# A nanobody against a bacterial ParB/Sulfiredoxin domain-containing protein

## The starting interface

The starting design is a 121-residue nanobody that lays its CDR3 loop along a strand of the target, a bacterial ParB/Sulfiredoxin domain-containing protein. All structures and changes in binding here come from computation, not experiment.

Target: MEQKYQIGTISGKIIWDVEKIQKDISQYVIKEYNTFQLLEENPFYGNEQYAMSTDISIPLIVVELKKGKEKLIDGNHRLFKANKSGHKTIAAHYLSEEEHKKYIVEYDEKLYEKIVEEF

Starting nanobody: QVQLQESGGGLVQAGGSLRLSCAASGRTLNNFIMGWYRQAPGKERELVATIDSKGRTLYADSVRGRFTIARDNAKNTVYLQMNSLNPEDTAVYYCNAKPIFSRIDEEPDYWGQGTQVTVSS

Backbone model:
Amino acid sequence: MEQKYQIGTISGKIIWDVEKIQKDISQYVIKEYNTFQLLEENPFYGNEQYAMSTDISIPLIVVELKKGKEKLIDGNHRLFKANKSGHKTIAAHYLSEEEHKKYIVEYDEKLYEKIVEEF
Amino acid sequence: QVQLQESGGGLVQAGGSLRLSCAASGRTLNNFIMGWYRQAPGKERELVATIDSKGRTLYADSVRGRFTIARDNAKNTVYLQMNSLNPEDTAVYYCNAKPIFSRIDEEPDYWGQGTQVTVSS
């Protein structure tokens, strides 16, 4: 099963191959995030009951879309559980702008810049 | 889950106007690109208009200047104002919601059931 995450604007979509990121995950630094703030910036719309069964010890995946703008692309259920369970911080692997782009399906630089600006 | 319900279709004479509504339930529209599509008998479904969460719009060339898409976040509703209707606008009109972020395998686009618009000459 391929895991892919997308964001979209009126101009199109950015799609990450999350499974491929996970195969390389040990290359990427882990950062600690404020759980409440990260959840505010990345709202949860999934199944809450299922989320409570997830393993929050597995770090999330956050990418830098551009300087000063980050996006959670894996671990939405774990983030929800961590917040609900009162954990003040949560760990995430961090991929810089240069690092995450190689995992974008059909990467196009002009489209990427336009979507990130619109998002 | 999001449910979309269209209303406002009907029979109208050429040159007339209709306003379609699409009421969303389950989630707020802030996280969706909303759109109207239409399908005439024997034709493929085609884009009519889209609007993003920031109010930016896109229109099909065939409706530009005649149709206006708008959103009302307080009512969780998107509208399509259709002016200067002609018989070629006759179709079933569908509301569409595209998530602005998702795991692709978990959340497809959402569609309404459609509302018939018939323009008589």
């Amino acid at each position: 099963m391929e895991q892919k995450y997308q964001i979209g604007t009126i101009s199109g979509k950015i799609i990450w191959d999350v499974e491929k990121i996970q195969k390389d995950i040990s290359q990427y630094v882990i950062k600690e995030y404020n759980t409440f703030q990260l959840l505010e910036e990345n709202p949860f719309y999934g199944n809450e009951q299922y989320a409570m069964s997830t393993d929050i010890s597995i770090p999330l995946i956050v990418v830098e879309l551009k300087k000063g703008k980050e996006k959670l692309i894996d671990g939405n259920h774990r983030l929800f559980k961590a917040n609900k369970s009162g954990h003040k911080t949560i760990a995430a692997h961090y991929l810089s702008e240069e690092e995450h782009k190689k995992y974008i399906v059909e990467y196009d630089e002009k489209l990427y810049e336009k979507i990130v600006e619109e998002f | 889950q999001v449910q979309l319900q269209e209303s406002g279709g009907g029979l109208v004479q050429a040159g007339g106007s209709l306003r379609l509504s699409c009421a969303a339930s389950g989630r707020t529209l802030n996280n969706f690109i909303m759109g109207w599509y239409r399908q005439a008998p024997g034709k493929e479904r085609e884009l009519v208009a889209t609007i993003d969460s920031k109010g930016r719009t896109l229109y099909a060339d065939s409706v530009r200047g005649r149709f206006t898409i708008a959103r009302d976040n307080a009512k969780n509703t998107v509208y399509l104002q259709m002016n200067s209707l002609n018989p070629e606008d006759t179709a079933v009109y569908y509301c569409n919601a595209k998530p602005i972020f998702s795991r692709i395998d978990e959340e497809p686009d959402y569609w309404g059931q459609g509302t018939q618009v018939t323009v008589s000459s």

Numbering runs sequentially along each chain, without an antibody scheme. In CDR3, I100, S102 and I104 form backbone hydrogen bonds with target G8, Q6 and K4, while F101 sits among target Y5, I7, Y45, K71 and F119. CDR1 meets target Y45 and T9, and CDR2 meets target I10 and E118.

Every mutation is made in the nanobody, on the best design so far, called the baseline. It is carried forward only if the mutant improves on that baseline.

## CDR2 beside target I10

T50I replaces a threonine that grazes target I10. Predicted binding strength for this mutant is higher than for the baseline, so I50 is kept. The isoleucine rests against I10, probably offering a better nonpolar partner than a hydroxyl-bearing side chain.

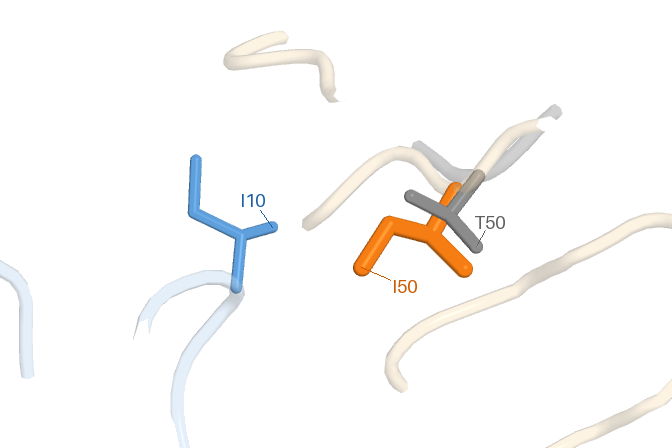
T50I beside target I10, with the old side chain gray, the new one orange and target residues blue, as in every close-up. Each close-up shows one of several predicted models, with close polar atoms joined by dashes; only those that persist from model to model count as bonds in the text.

D52S shortens and neutralizes an aspartate that also just reaches target I10. On a quick pass, it is predicted to hurt binding badly. The mutant has no reliable docked structure, which so faint a contact does not explain.

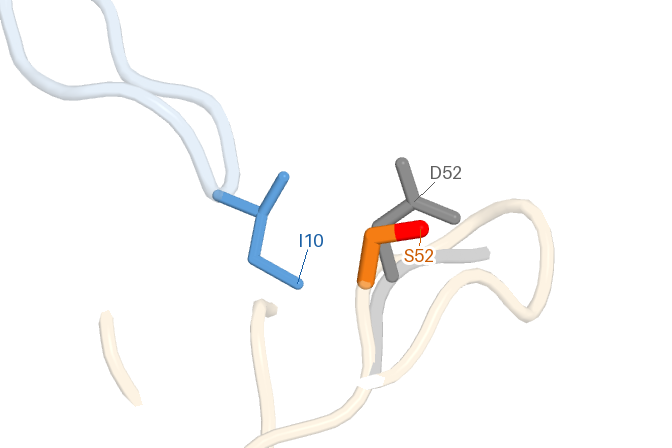
D52S near target I10.

## CDR3 along the target strand

S102I changes a serine that hydrogen-bonds to target Q6 through both backbone and side chain. Applied to this binder, it yields a far looser predicted complex, with no dependable binding mode. Losing the hydroxyl while adding branched bulk may disturb the strand pairing.

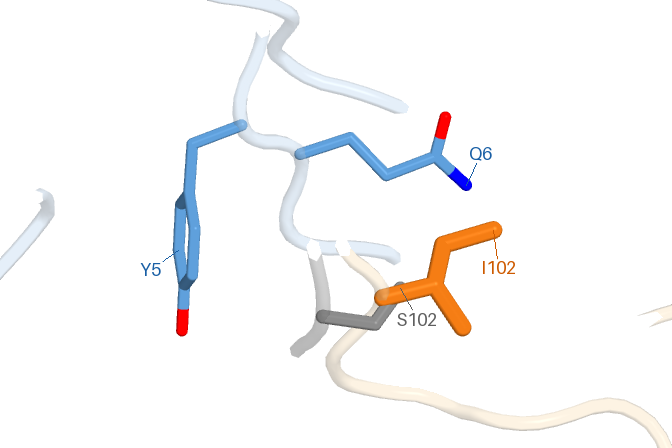
S102I with target Y5 and Q6.

S102D alters that serine alongside I104L, where isoleucine pairs with target K4 and lies against K4, Q6 and I15. Carrying both, the nanobody is expected to bind far worse than the baseline. Its placement becomes uncertain, and the two effects cannot be separated.

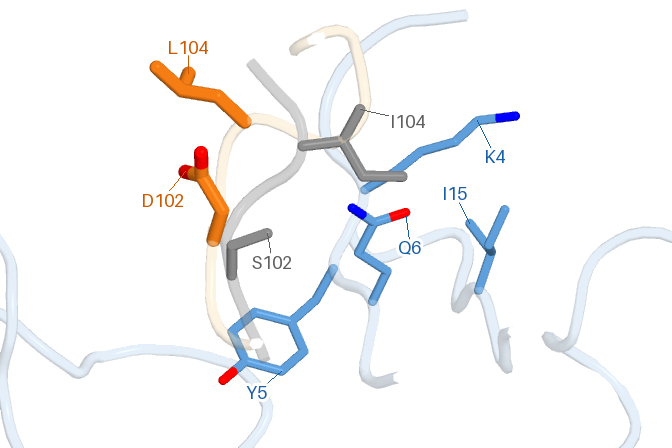
S102D and I104L with target K4, Y5, Q6 and I15.

R103I replaces an arginine leaning on target Y5. The prediction is essentially no change in binding, and R103 stays. Isoleucine keeps the Y5 contact and adds target Q3, suggesting that carbon bulk matters more here than charge.

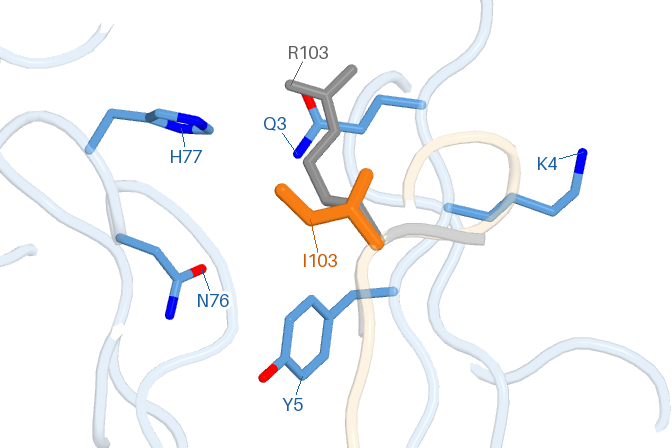
R103I with target Q3, K4 and Y5.

## Around the strand: target T9, Y45 and E118

I33S changes a CDR1 isoleucine that rests on target T9. Computed binding strength is lower than for the baseline. Serine makes no lasting contact, presumably being too short to cover T9.

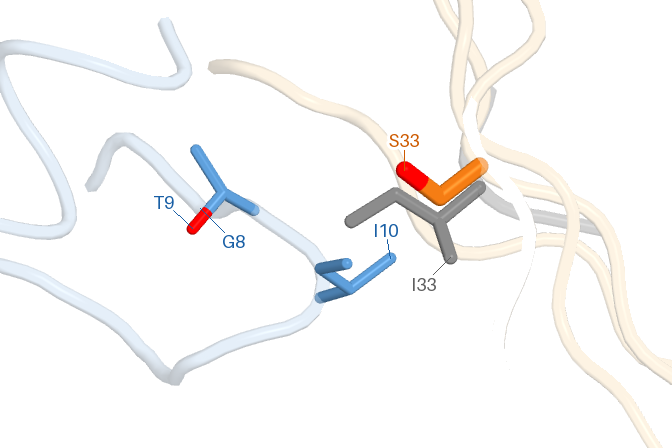
I33S with target G8, T9 and I10.

R56E reverses the charge of a CDR2 arginine that lies against target E118 and hydrogen-bonds to its backbone. In the model, this seems to hurt binding. Glutamate only brushes target I10, and a new contact between nanobody K98 and target K13 does not compensate. It cannot donate the lost hydrogen bond, and acidic target E117 and E118 may repel it.

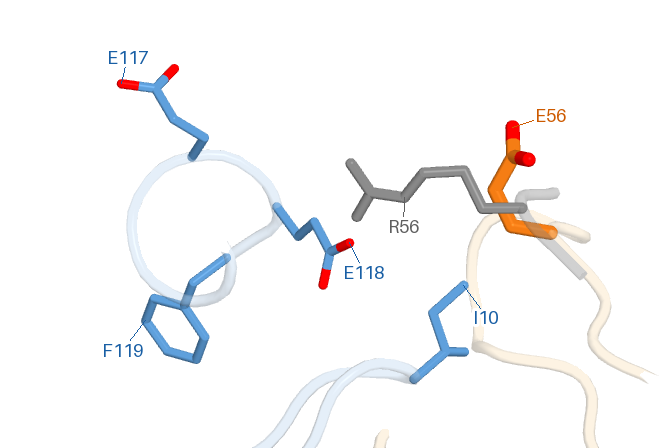
R56E with target I10, E117, E118 and F119.

E106R reverses the charge of a CDR3 glutamate that skims target H77. It yields a much looser predicted binder, with no trustworthy docking. The slight original contact leaves the cause unclear.

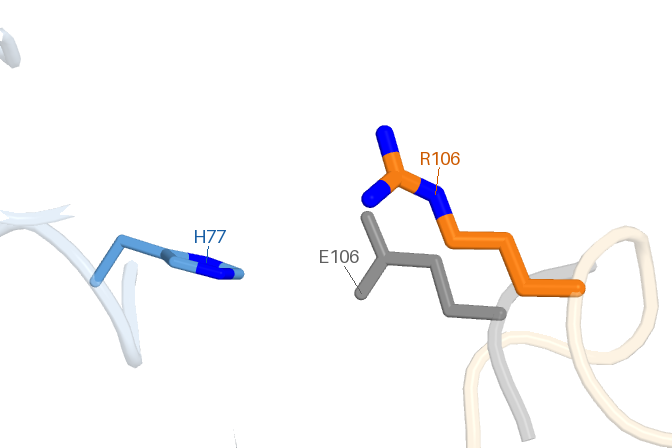
E106R near target H77.

R103S returns to the arginine on target Y5. With serine there, the nanobody is predicted to bind worse than the baseline. Serine only grazes target K4 and Y5. Together with the tolerated isoleucine, this suggests the position needs enough side chain to cover the ring.

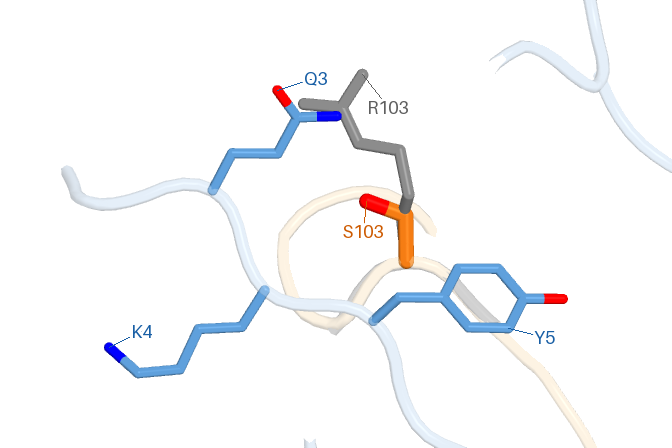
R103S with target Q3, K4 and Y5.

F101L replaces the CDR3 ring nestled among target Y5, Y45, K71 and F119. The computed result is a far worse binder, which finds no convincing position on the target. Leucine may lose the ring's broad contact without offering another interaction in return.

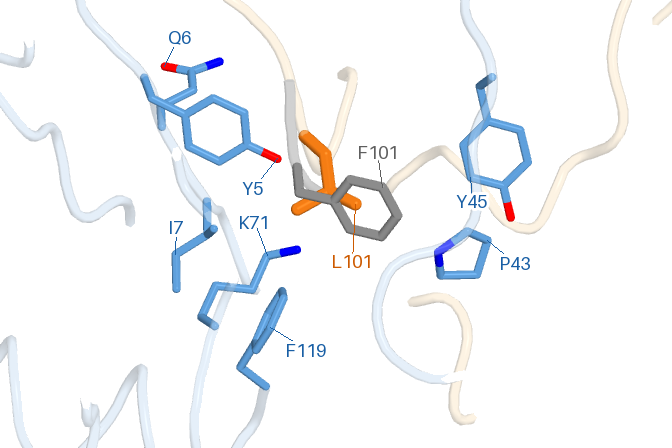
F101L among target Y5, Y45, K71 and F119.

I33L rearranges the branching of the side chain on target T9. Predicted binding strength is about level with the baseline, so I33 remains. Leucine covers T9 and also reaches target I10. Given the loss with serine, nonpolar bulk seems more important than exact shape.

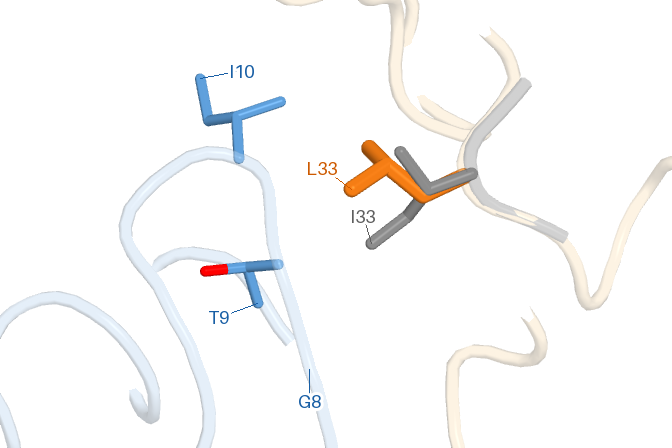
I33L with target T9 and I10.

R27F puts a ring in place of the CDR1 arginine lying on target Y45. The calculation suggests this hurts binding. Phenylalanine holds no steady contact, perhaps because it lacks arginine's flexible reach. An aromatic residue near a tyrosine does not guarantee stacking.

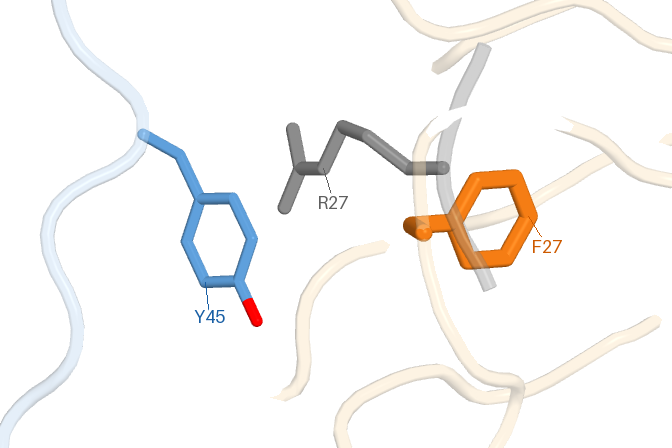
R27F near target Y45.

## CDR3 and its neighbors in CDR2

S102M and R103P together replace the serine bonded to target Q6 and the arginine on target Y5. They yield a far looser binder in the prediction, without a credible bound structure. Methionine lacks the hydroxyl and proline constrains the backbone, so either could upset the pairing.

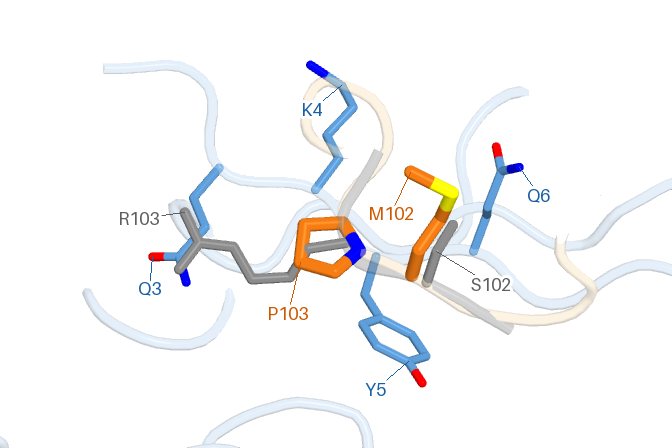
S102M and R103P with target Q3, K4, Y5 and Q6.

F101E puts an acid in place of the ring among target Y5, Y45, K71 and F119. Carrying it, the nanobody is expected to bind like the baseline, and F101 is retained. Glutamate forms a salt bridge with target K71, hydrogen-bonds to Y5 and lies against Y5 and I7. These polar interactions, unavailable to leucine, plausibly make up for the missing ring.

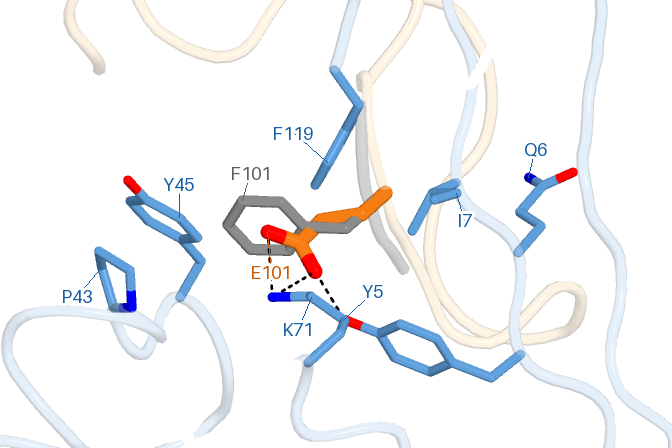
F101E among target Y5, I7, Y45, K71 and F119.

L58M changes a CDR2 leucine that, in this baseline, only brushes target I10. No appreciable change in binding is predicted, and L58 stays. Methionine makes fuller contact with I10, but may add little where I50 already covers it.

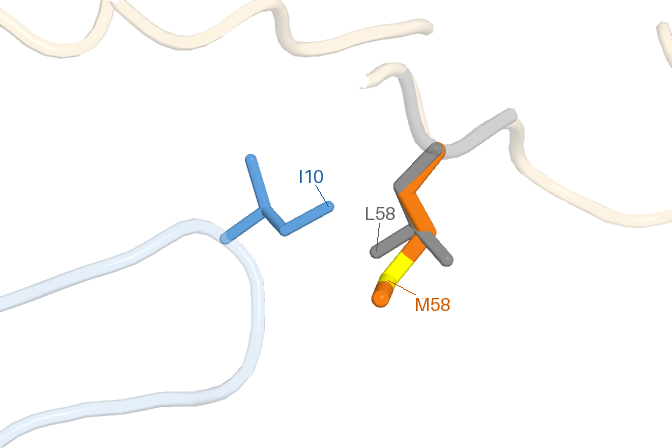
L58M beside target I10.

P99L replaces a CDR3 proline that has no persistent target contact. Predicted binding strength is far higher than for the baseline, and L99 is carried forward. Leucine settles on target Y45. In CDR1, F32 now also meets Y45, and R27 gains a hydrogen bond to the backbone of target F44. The gain probably comes from enclosing the tyrosine, perhaps helped by releasing proline's backbone constraint.

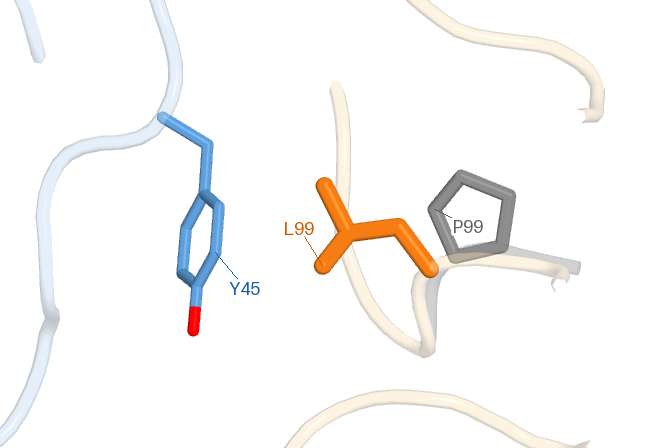
P99L beside target Y45.

S53R lengthens a CDR2 serine with no steady contact, while I104L changes the residue lying against target K4, Q6 and I15. The pair is predicted to help binding, and both join the baseline. R53 just reaches target F119, L104 preserves the old contacts and the backbone bond to K4, and nanobody E107 gains a salt bridge with target K13. Neither mutation can be credited alone, though leucine's acceptability here casts suspicion on S102D in the earlier pair.

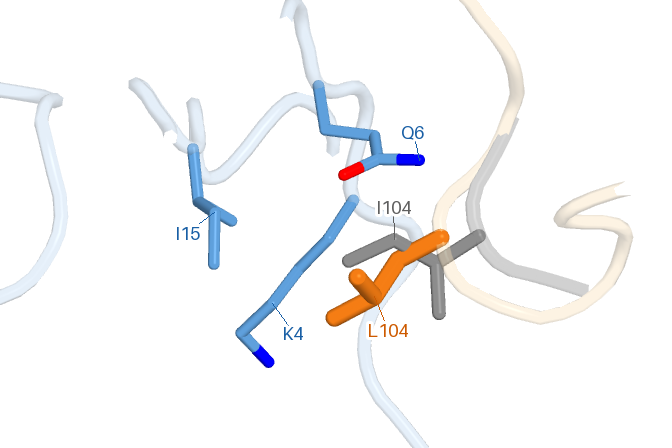
I104L with target K4, Q6 and I15.

F101K and E107T replace the ring among target Y5, Y45, K71 and F119 and the glutamate paired with target K13. Together they yield a far looser predicted binder, with no reliable docking. Lysine could be repelled by target K71, and threonine cannot form the salt bridge, so either may be responsible.

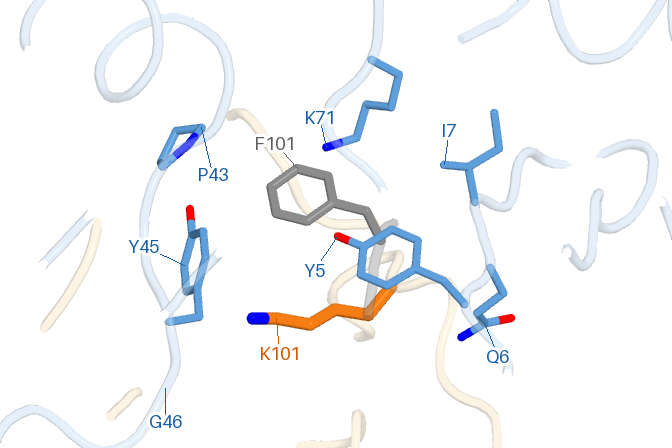
F101K, laid onto the earlier design's pose, among target Y5, Y45 and K71.

K54R changes a CDR2 lysine skimming target E117, E118 and F119, while F101L again replaces the ring beside target Y5 and K71. Carrying both, the nanobody is predicted to bind far worse than the baseline. No dependable complex emerges. F101L alone did the same on an earlier baseline, so this says little about K54R.

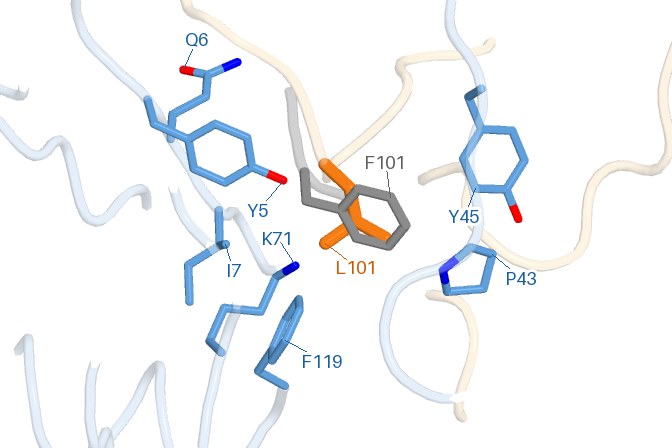
F101L with target Y5, Y45, K71 and F119.

## What the target wants

The best design carries T50I, S53R, P99L and I104L. It has a confidently modelled interface and is predicted to bind far better than the start.

Final nanobody: QVQLQESGGGLVQAGGSLRLSCAASGRTLNNFIMGWYRQAPGKERELVAIIDRKGRTLYADSVRGRFTIARDNAKNTVYLQMNSLNPEDTAVYYCNAKLIFSRLDEEPDYWGQGTQVTVSS

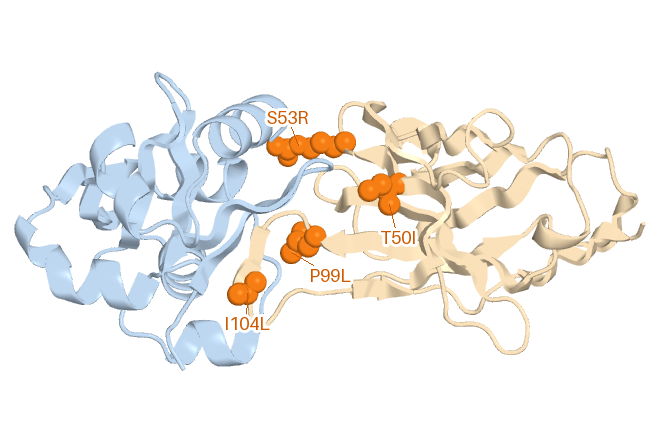
The whole final complex, with the target pale blue, the nanobody pale orange and side chains that differ from the start as orange spheres.

The predictions favor a CDR3 whose positions 100, 102 and 104 pair with the backbone of target G8, Q6 and K4. Nanobody position 102 does best as serine, 103 with enough bulk to cover target Y5, and 104 with isoleucine or leucine. Position 101 suits phenylalanine, or a glutamate that engages target Y5 and K71.

Around that strand, they favor enclosing target Y45 with nanobody L99, F32 and R27, and covering target T9 and I10 with aliphatic side chains at 33 and 50. They also favor keeping nanobody R56 beside target E118, and the final model pairs E107 with target K13.

The changes to avoid in the nanobody, by these predictions, are serine at 33, 52 or 103, phenylalanine at 27, leucine at 101, isoleucine at 102 and charge reversal at 56 or 106. Lysine at 101, aspartate or methionine at 102, proline at 103 and threonine at 107 are suspect, but appear only in paired mutations.